# Nanobody design against an MbcA/ParS/Xre family antitoxin

The target was an MbcA/ParS/Xre antitoxin family protein from Pseudomonadaceae.

Target sequence: MGSADGYLSAAMSLQASEVFCRLVETLDALLELYEGDLEGALRWLTAPNVVLANERPVELLATEAGTRAVQQAIHAIEYGLPV

Starting nanobody, numbered sequentially along the chain: QVQLQESGGGLVQPGGSLRLSCAASGFLSSIDIARWYRQAPGEEREFVAFINLRKDRTNYADSVKGRFTISRDNGKNTLYLQMNSLKPEDTAVYFCVALERSGNLSWGQGTQVTVSS

Nothing was measured in the laboratory; every structure and outcome described here came from a structure prediction model.

Step 1. Binder arginine 35 to glutamine in CDR1 was paired with asparagine 52 to tyrosine in CDR2. Arg35 had hydrogen bonded to the backbone of target Leu33, and Asn52 to target Asp37. Predicted binding was reduced, and the starting design was kept. The model could not place the variant reliably. Either swap might have removed a polar anchor, one by shortening a side chain and the other by adding bulk.

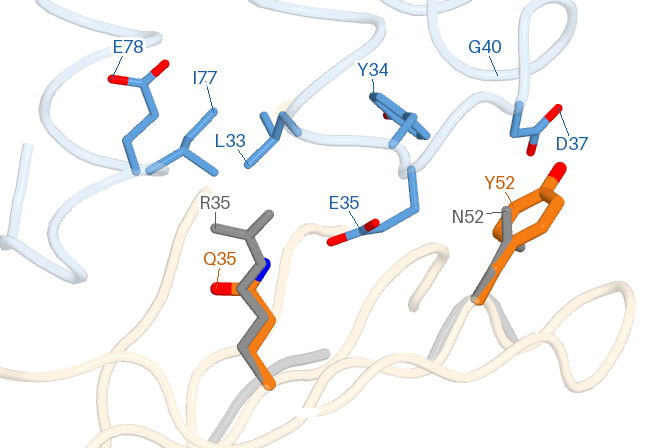
Arginine 35 to glutamine and asparagine 52 to tyrosine, laid onto the earlier pose near target Leu33 and Asp37, with old side chains gray, new ones orange and target residues blue. Throughout, dashed lines are the polar contacts of just the one model drawn; the description keeps to bonds found in a majority of the models.

Step 2. Two CDR1 swaps came together, isoleucine 33 to arginine and arginine 35 to lysine. Binder Ile33 had rested against target Leu33 and Tyr34, while Arg35 bonded to the Leu33 backbone. The pair was computed to be unfavorable and was dropped. No dependable binding geometry emerged. A charge may have suited that hydrophobic patch poorly, or lysine may have lacked arginine's reach.

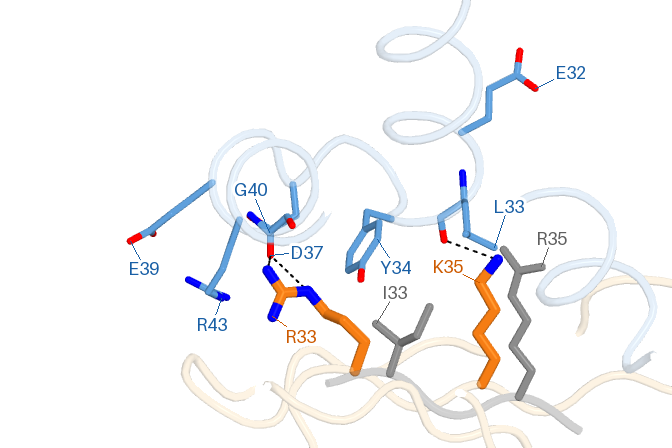
Isoleucine 33 to arginine and arginine 35 to lysine, beside target Leu33 and Tyr34.

Step 3. In CDR2, asparagine 52 to valine accompanied asparagine 59 to leucine. The two amides had hydrogen bonded to target Asp37 and Glu35, respectively. The modelled interaction got weaker, so neither swap stayed. The complex was too uncertain to read, but hydrocarbon side chains cannot form those bonds and were probably poor partners for an acidic loop.

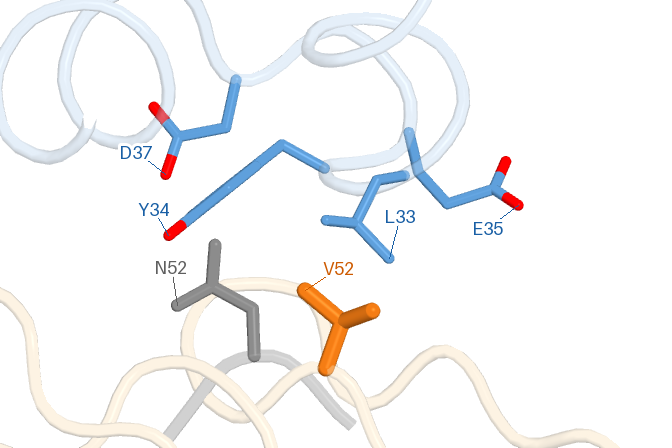
Asparagine 52 to valine, near target Tyr34, Glu35 and Asp37.

Step 4. Phenylalanine 50 to leucine in CDR2 was combined with glycine 103 to valine in CDR3. Phe50 had lain against target Tyr34 and Glu35, whereas Gly103 only grazed the target around Val50. Predicted binding was about the same, and the pair was not adopted. Leu50 kept the Glu35 contact alone, and Val103 stayed peripheral. Binder Arg35, Tyr37 and Asn52 gained bonds to the target backbone, perhaps offsetting lost packing and a lost salt bridge.

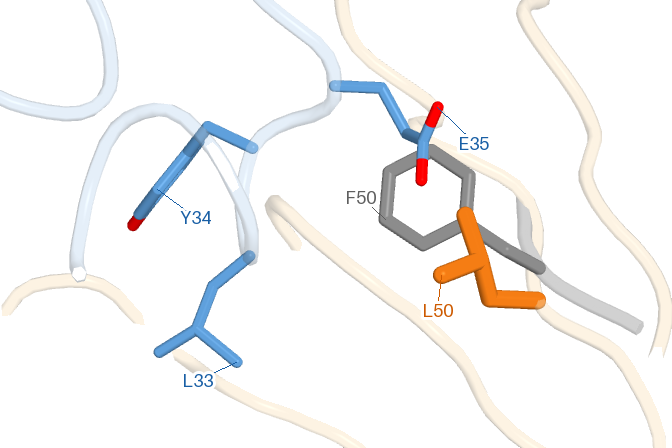
Phenylalanine 50 to leucine, with target Leu33, Tyr34 and Glu35.

Step 5. Lysine 55 to arginine changed a CDR2 residue that touched target Asp37 and formed a salt bridge with Glu39. The swap was computed to be roughly neutral, and lysine stayed. Arg55 retained both contacts and added a salt bridge to Asp37. Extra charge pairing apparently offered little here, possibly because water competes well for such groups.

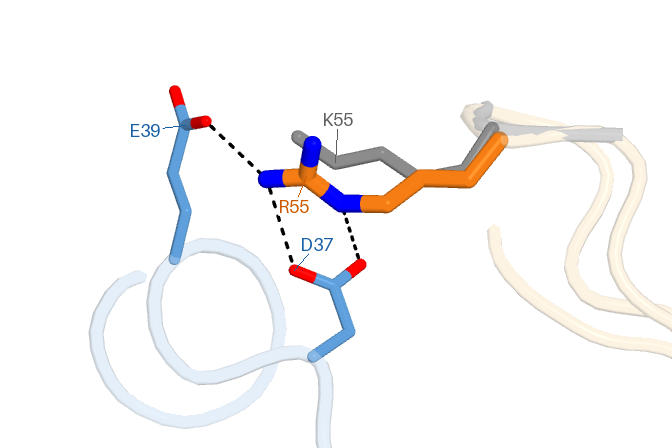
Lysine 55 to arginine, beside target Asp37 and Glu39.

Step 6. The neighboring swap was arginine 54 to lysine. Arg54 had formed salt bridges with target Asp37 and Glu39 while lying near the like charge of target Arg43. Expected affinity was essentially unchanged, and arginine was retained. Lys54 lost both bridges and merely brushed Arg43, but binder Lys55 picked up a bridge to Asp37. That replacement, along with less repulsion, may have balanced the loss.

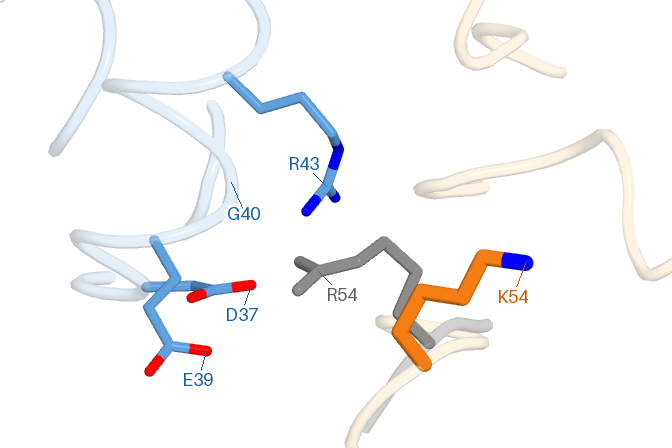
Arginine 54 to lysine, near target Asp37, Glu39 and Arg43.

Step 7. Arginine 35 to isoleucine was tried alone, at the CDR1 position bonded to the backbone of target Leu33. It was expected to reduce affinity and was discarded. Although the variant had no trustworthy placement, this step isolated position 35. The likely requirement was a long hydrogen bond donor able to reach the target's backbone carbonyls.

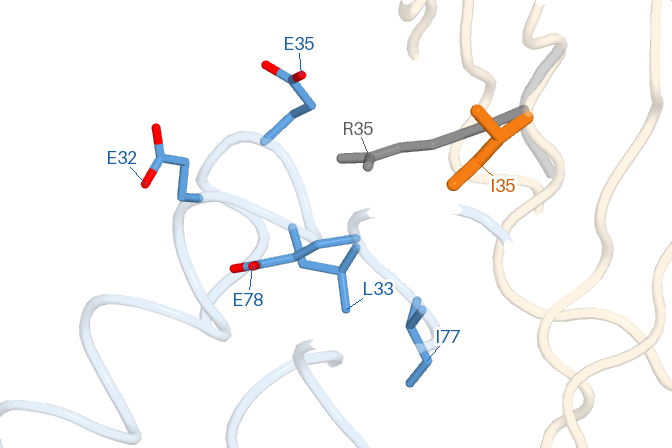
Arginine 35 to isoleucine, laid onto the earlier pose near target Leu33, Ile77 and Glu78.

Step 8. Aspartate 32 to serine in CDR1 came with phenylalanine 50 to tryptophan in CDR2. Asp32 had a hydrogen bond to target Tyr34 and a salt bridge with Arg43, and Phe50 contacted target Tyr34 and Glu35. Predicted binding fell, and both swaps were set aside. The model did not settle on an arrangement. Loss of the charge and crowding by the larger ring were both plausible causes.

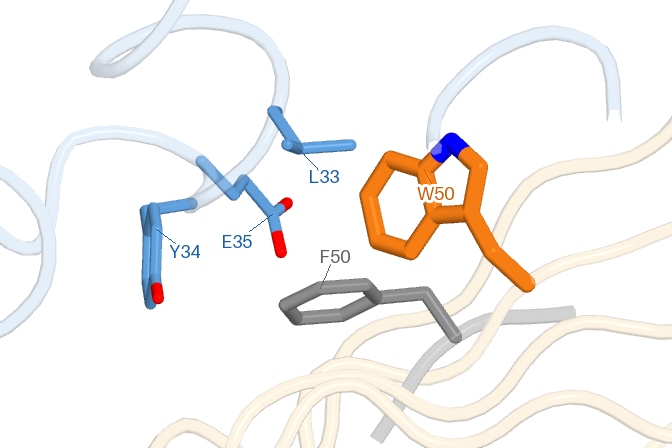
Phenylalanine 50 to tryptophan, beside target Leu33, Tyr34 and Glu35.

Step 9. CDR1 received aspartate 32 to lysine and isoleucine 33 to threonine. Between them, the old residues had engaged target Leu33, Tyr34 and Arg43. The modelled interaction weakened, leaving the starting nanobody as the best design so far. New contacts could not be assigned with confidence. Lysine may have repelled target Arg43, and threonine offered less hydrophobic surface than isoleucine.

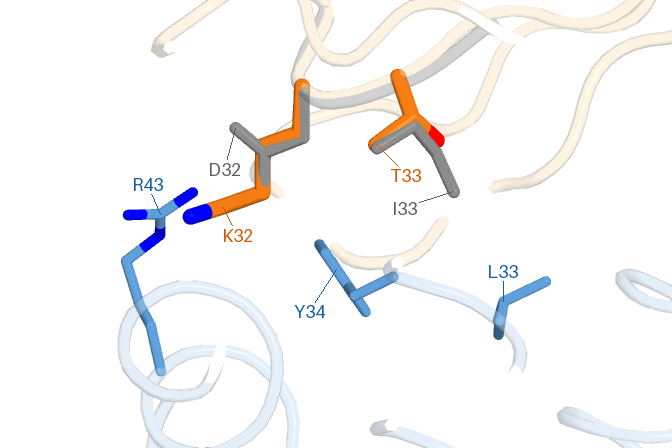
Aspartate 32 to lysine and isoleucine 33 to threonine, laid onto the earlier pose near target Leu33, Tyr34 and Arg43.

Step 10. Leucine 99 to tyrosine enlarged a CDR3 side chain that sat against target Tyr34 and Ile77. Predicted binding hardly moved, so leucine remained. Tyr99 kept only the Ile77 contact. Binder Tyr37 lost its bond to the Ile77 backbone, while Lys55 gained a salt bridge with target Asp37. The site seemed to accommodate a ring without benefiting from it.

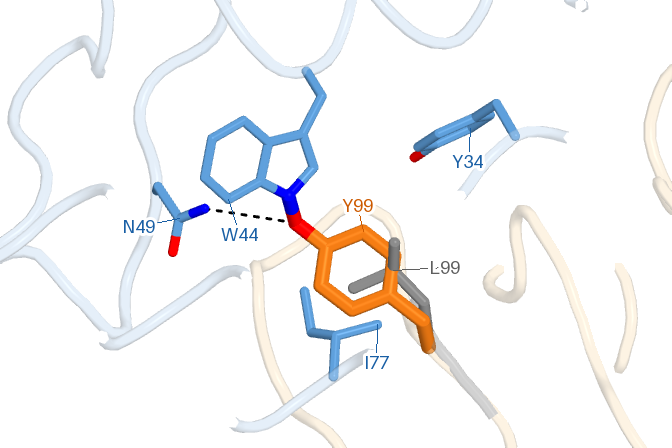
Leucine 99 to tyrosine, among target Tyr34, Trp44, Asn49 and Ile77.

Step 11. Isoleucine 33 to leucine was joined by phenylalanine 50 to tyrosine. The old side chains had together covered target Leu33, Tyr34 and Glu35. Predicted binding improved, and this became the best design so far. Binder Leu33 still contacted target Leu33 and Tyr34, while Tyr50 stayed against Glu35 and hydrogen bonded to the target Leu33 backbone. Binder Arg54 gained contact with target Gly40, and Tyr37 lost its bond to target Ile77. The added hydroxyl was a plausible source of the gain, although neither swap was tested alone.

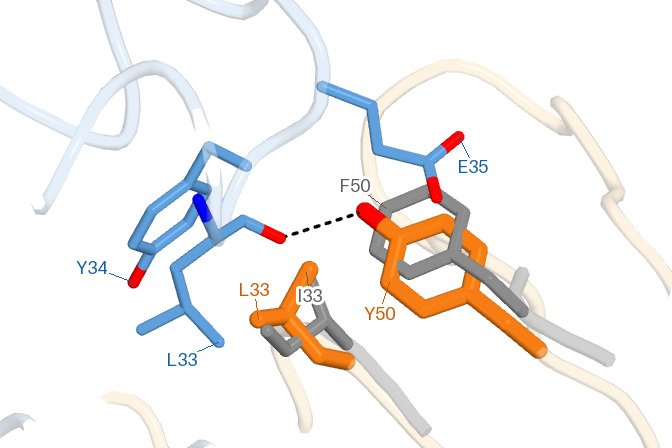
Isoleucine 33 to leucine and phenylalanine 50 to tyrosine, with target Leu33, Tyr34 and Glu35.

Step 12. On that design, CDR3 received serine 102 to asparagine and asparagine 104 to alanine. Ser102 had shared a backbone-to-backbone hydrogen bond with target Val50, which Asn104 also touched. The pair was computed to be favorable and was carried forward. Asn102 preserved the bond and nestled against Val50, Ala104 made only glancing contact, and binder Leu105 gained packing against target Ala76. The loop may have seated better with its bulk redistributed, but the credit could not be divided.

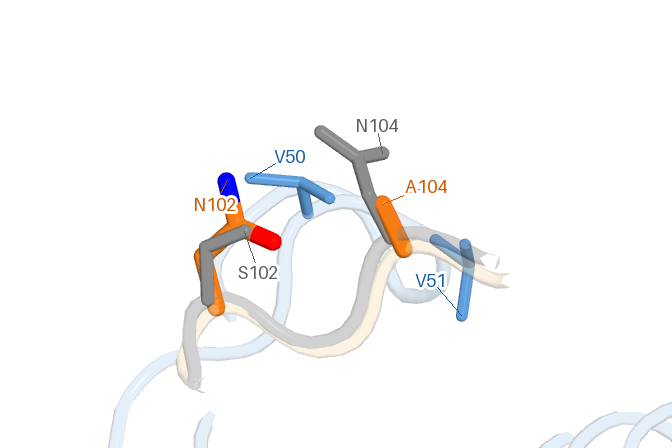
Serine 102 to asparagine and asparagine 104 to alanine, beside target Val50 and Val51.

Step 13. Arginine 35 to tryptophan replaced a CDR1 residue that, in the best design so far, only skimmed target Leu33. Predicted binding was greatly reduced, and the swap was rejected. No reliable complex was obtained. The old residue's sparse contact did not explain so large a penalty, though a rigid indole may not have fitted where flexible arginine did.

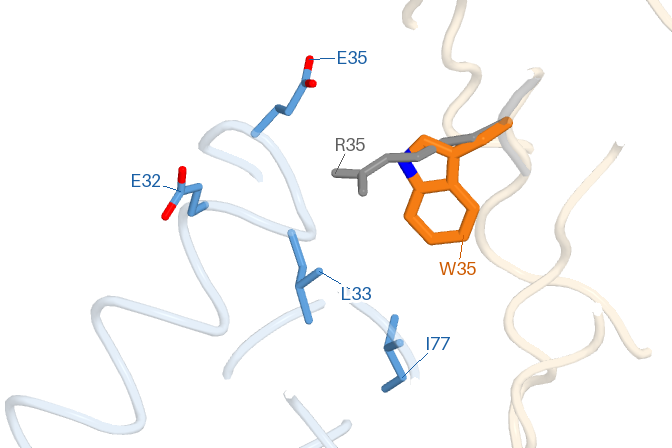
Arginine 35 to tryptophan, laid onto the earlier pose near target Leu33, Glu35 and Ile77.

Step 14. Lysine 55 to threonine shortened a CDR2 side chain that by then lay against target Asp37 without a salt bridge. The swap was expected to enhance affinity and joined the best design so far. Thr55 kept the Asp37 contact, and nearby binder Arg57 gained packing and a salt bridge with target Glu35. The benefit may have been indirect, with a small neutral neighbor letting Arg57 engage the acidic loop.

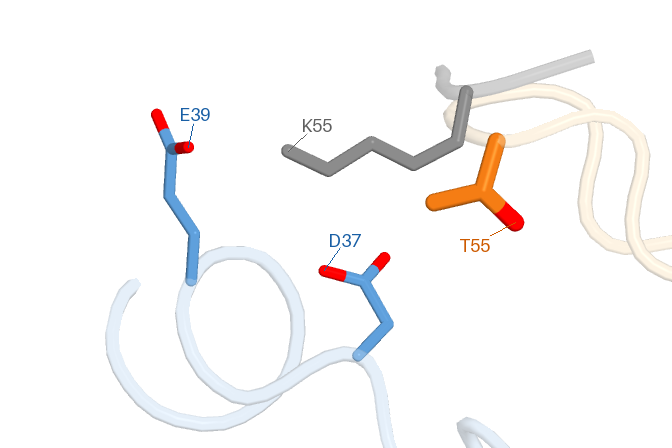
Lysine 55 to threonine, near target Asp37 and Glu39.

Step 15. Asparagine 52 to threonine was paired with arginine 54 to serine. Asn52 had bonded to target Asp37 and the Tyr34 backbone, while Arg54 bridged to Asp37 and Glu39 and touched Gly40. The modelled interaction got much weaker, and the pair was dropped. Both new residues scarcely reached the target, and binder Thr55 lost its Asp37 contact too. CDR2 had apparently lost its grip around Asp37, with no Lys55 available to compensate as in step 6.

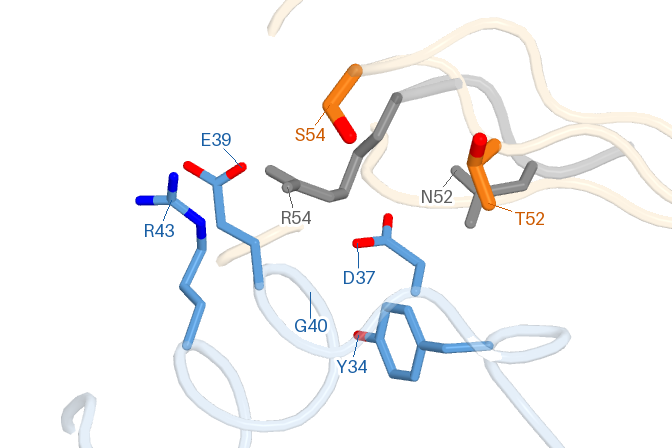
Asparagine 52 to threonine and arginine 54 to serine, with target Tyr34, Asp37 and Glu39.

Step 16. Threonine 55 to arginine in CDR2 came with leucine 99 to isoleucine in CDR3. The old residues had touched target Asp37 and Ile77, respectively. The combination was computed to be strongly unfavorable and was not kept. Both contacts survived, and Arg55 added a salt bridge to Asp37, yet binder Asp32 lost its hold on target Tyr34 and binder Leu33 parted from target Leu33. Isoleucine's branching near the backbone may have disturbed CDR1, though the removal of the favorable Thr55 could also have contributed.

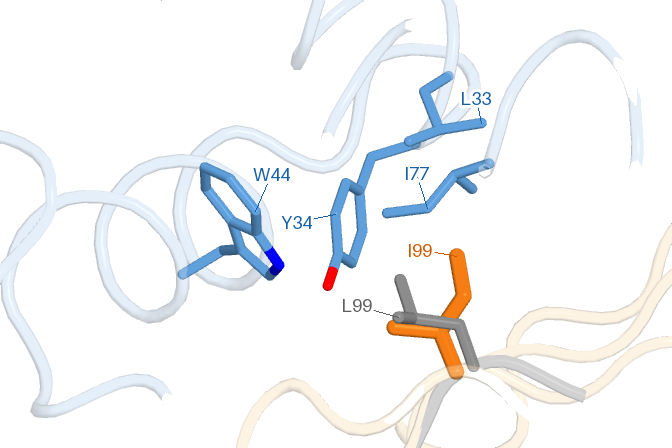
Leucine 99 to isoleucine, among target Leu33, Tyr34, Trp44 and Ile77.

Step 17. CDR3 received arginine 101 to glutamate and leucine 105 to phenylalanine. Arg101 had rested against target Arg43 despite their like charges, and Leu105 lightly touched the target around Ala76 and Ile77. Predicted binding was reduced, so both original residues stayed. Glu101 found no steady partner, while Phe105 contacted target Val51, Ala76 and Ile77. Among other shifts, binder Arg35 lost its bonds to the backbone of target Ile77 and Glu78, which may have outweighed the new packing.

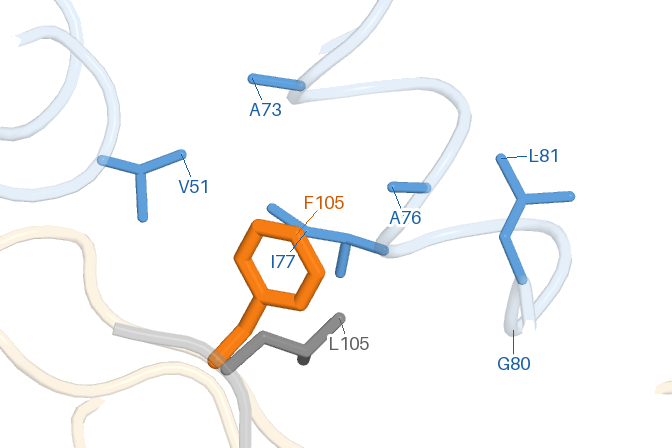
Leucine 105 to phenylalanine, near target Val51, Ala76 and Ile77.

Step 18. Tyrosine 50 to histidine accompanied asparagine 52 to arginine in CDR2. Tyr50 had bonded to the target Leu33 backbone and touched Glu35, and Asn52 had bonded to target Tyr34 and Asp37. The swaps were expected to reduce affinity sharply and were discarded. The model could not position this variant with confidence. Histidine may have fallen short of the backbone, or arginine may have been too long for the asparagine's site.

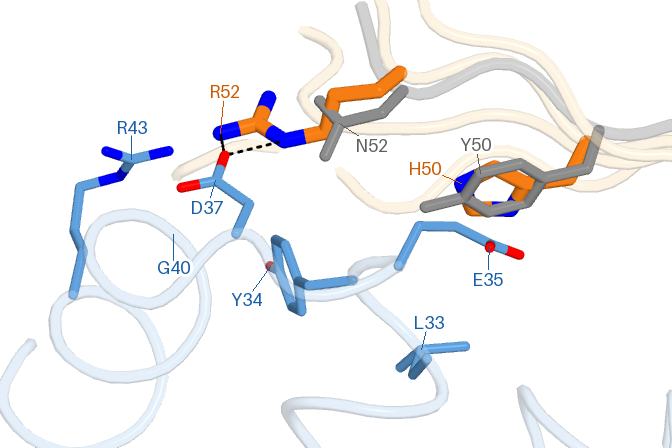
Tyrosine 50 to histidine and asparagine 52 to arginine, beside target Leu33, Tyr34, Glu35 and Asp37.

The best design overall came from step 14. It carried isoleucine 33 to leucine, phenylalanine 50 to tyrosine, lysine 55 to threonine, serine 102 to asparagine and asparagine 104 to alanine. Its predicted binding was far better than that of the starting nanobody, and its interface was modelled with confidence.

Final sequence: QVQLQESGGGLVQPGGSLRLSCAASGFLSSIDLARWYRQAPGEEREFVAYINLRTDRTNYADSVKGRFTISRDNGKNTLYLQMNSLKPEDTAVYFCVALERNGALSWGQGTQVTVSS

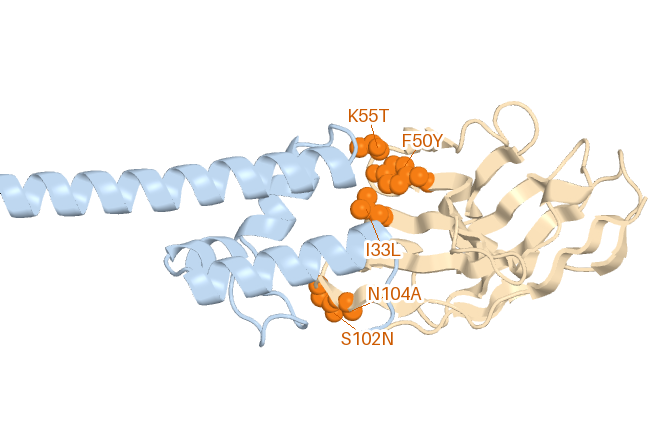
The whole final complex, with the target pale blue, the binder pale orange and the side chains that differ from the start as orange spheres.

Against the target's acidic Glu35, Asp37 and Glu39, the predictions favored a CDR2 rich in hydrogen bond donors: amides at binder positions 52 and 59, arginines at 54 and 57, and a small neutral threonine at 55. Lysine was tolerated at 54 while Lys55 was present. At target Leu33 and Tyr34, they favored binder Asp32, an aliphatic residue at 33, and Tyr50, whose hydroxyl could reach the backbone.

Along target Ile77 to Pro82, the modelled interface rested on backbone hydrogen bonds from binder Arg35 and framework Tyr37, with hydrophobic contact from Leu99 and framework Trp107. Arg35 looked especially worth preserving, since every variant that replaced it had reduced predicted binding. At target Val50, the favored arrangement was binder Asn102, bonded through its backbone, together with a small Ala104.

The predictions argued against charged or polar residues at binder position 33, against replacing Asp32 or Asn52, and against isoleucine at 99 combined with arginine at 55, although all of that evidence came from paired swaps. Extra salt bridges or aromatic packing did not ensure better predicted binding, particularly when CDR1 lost its contacts in exchange.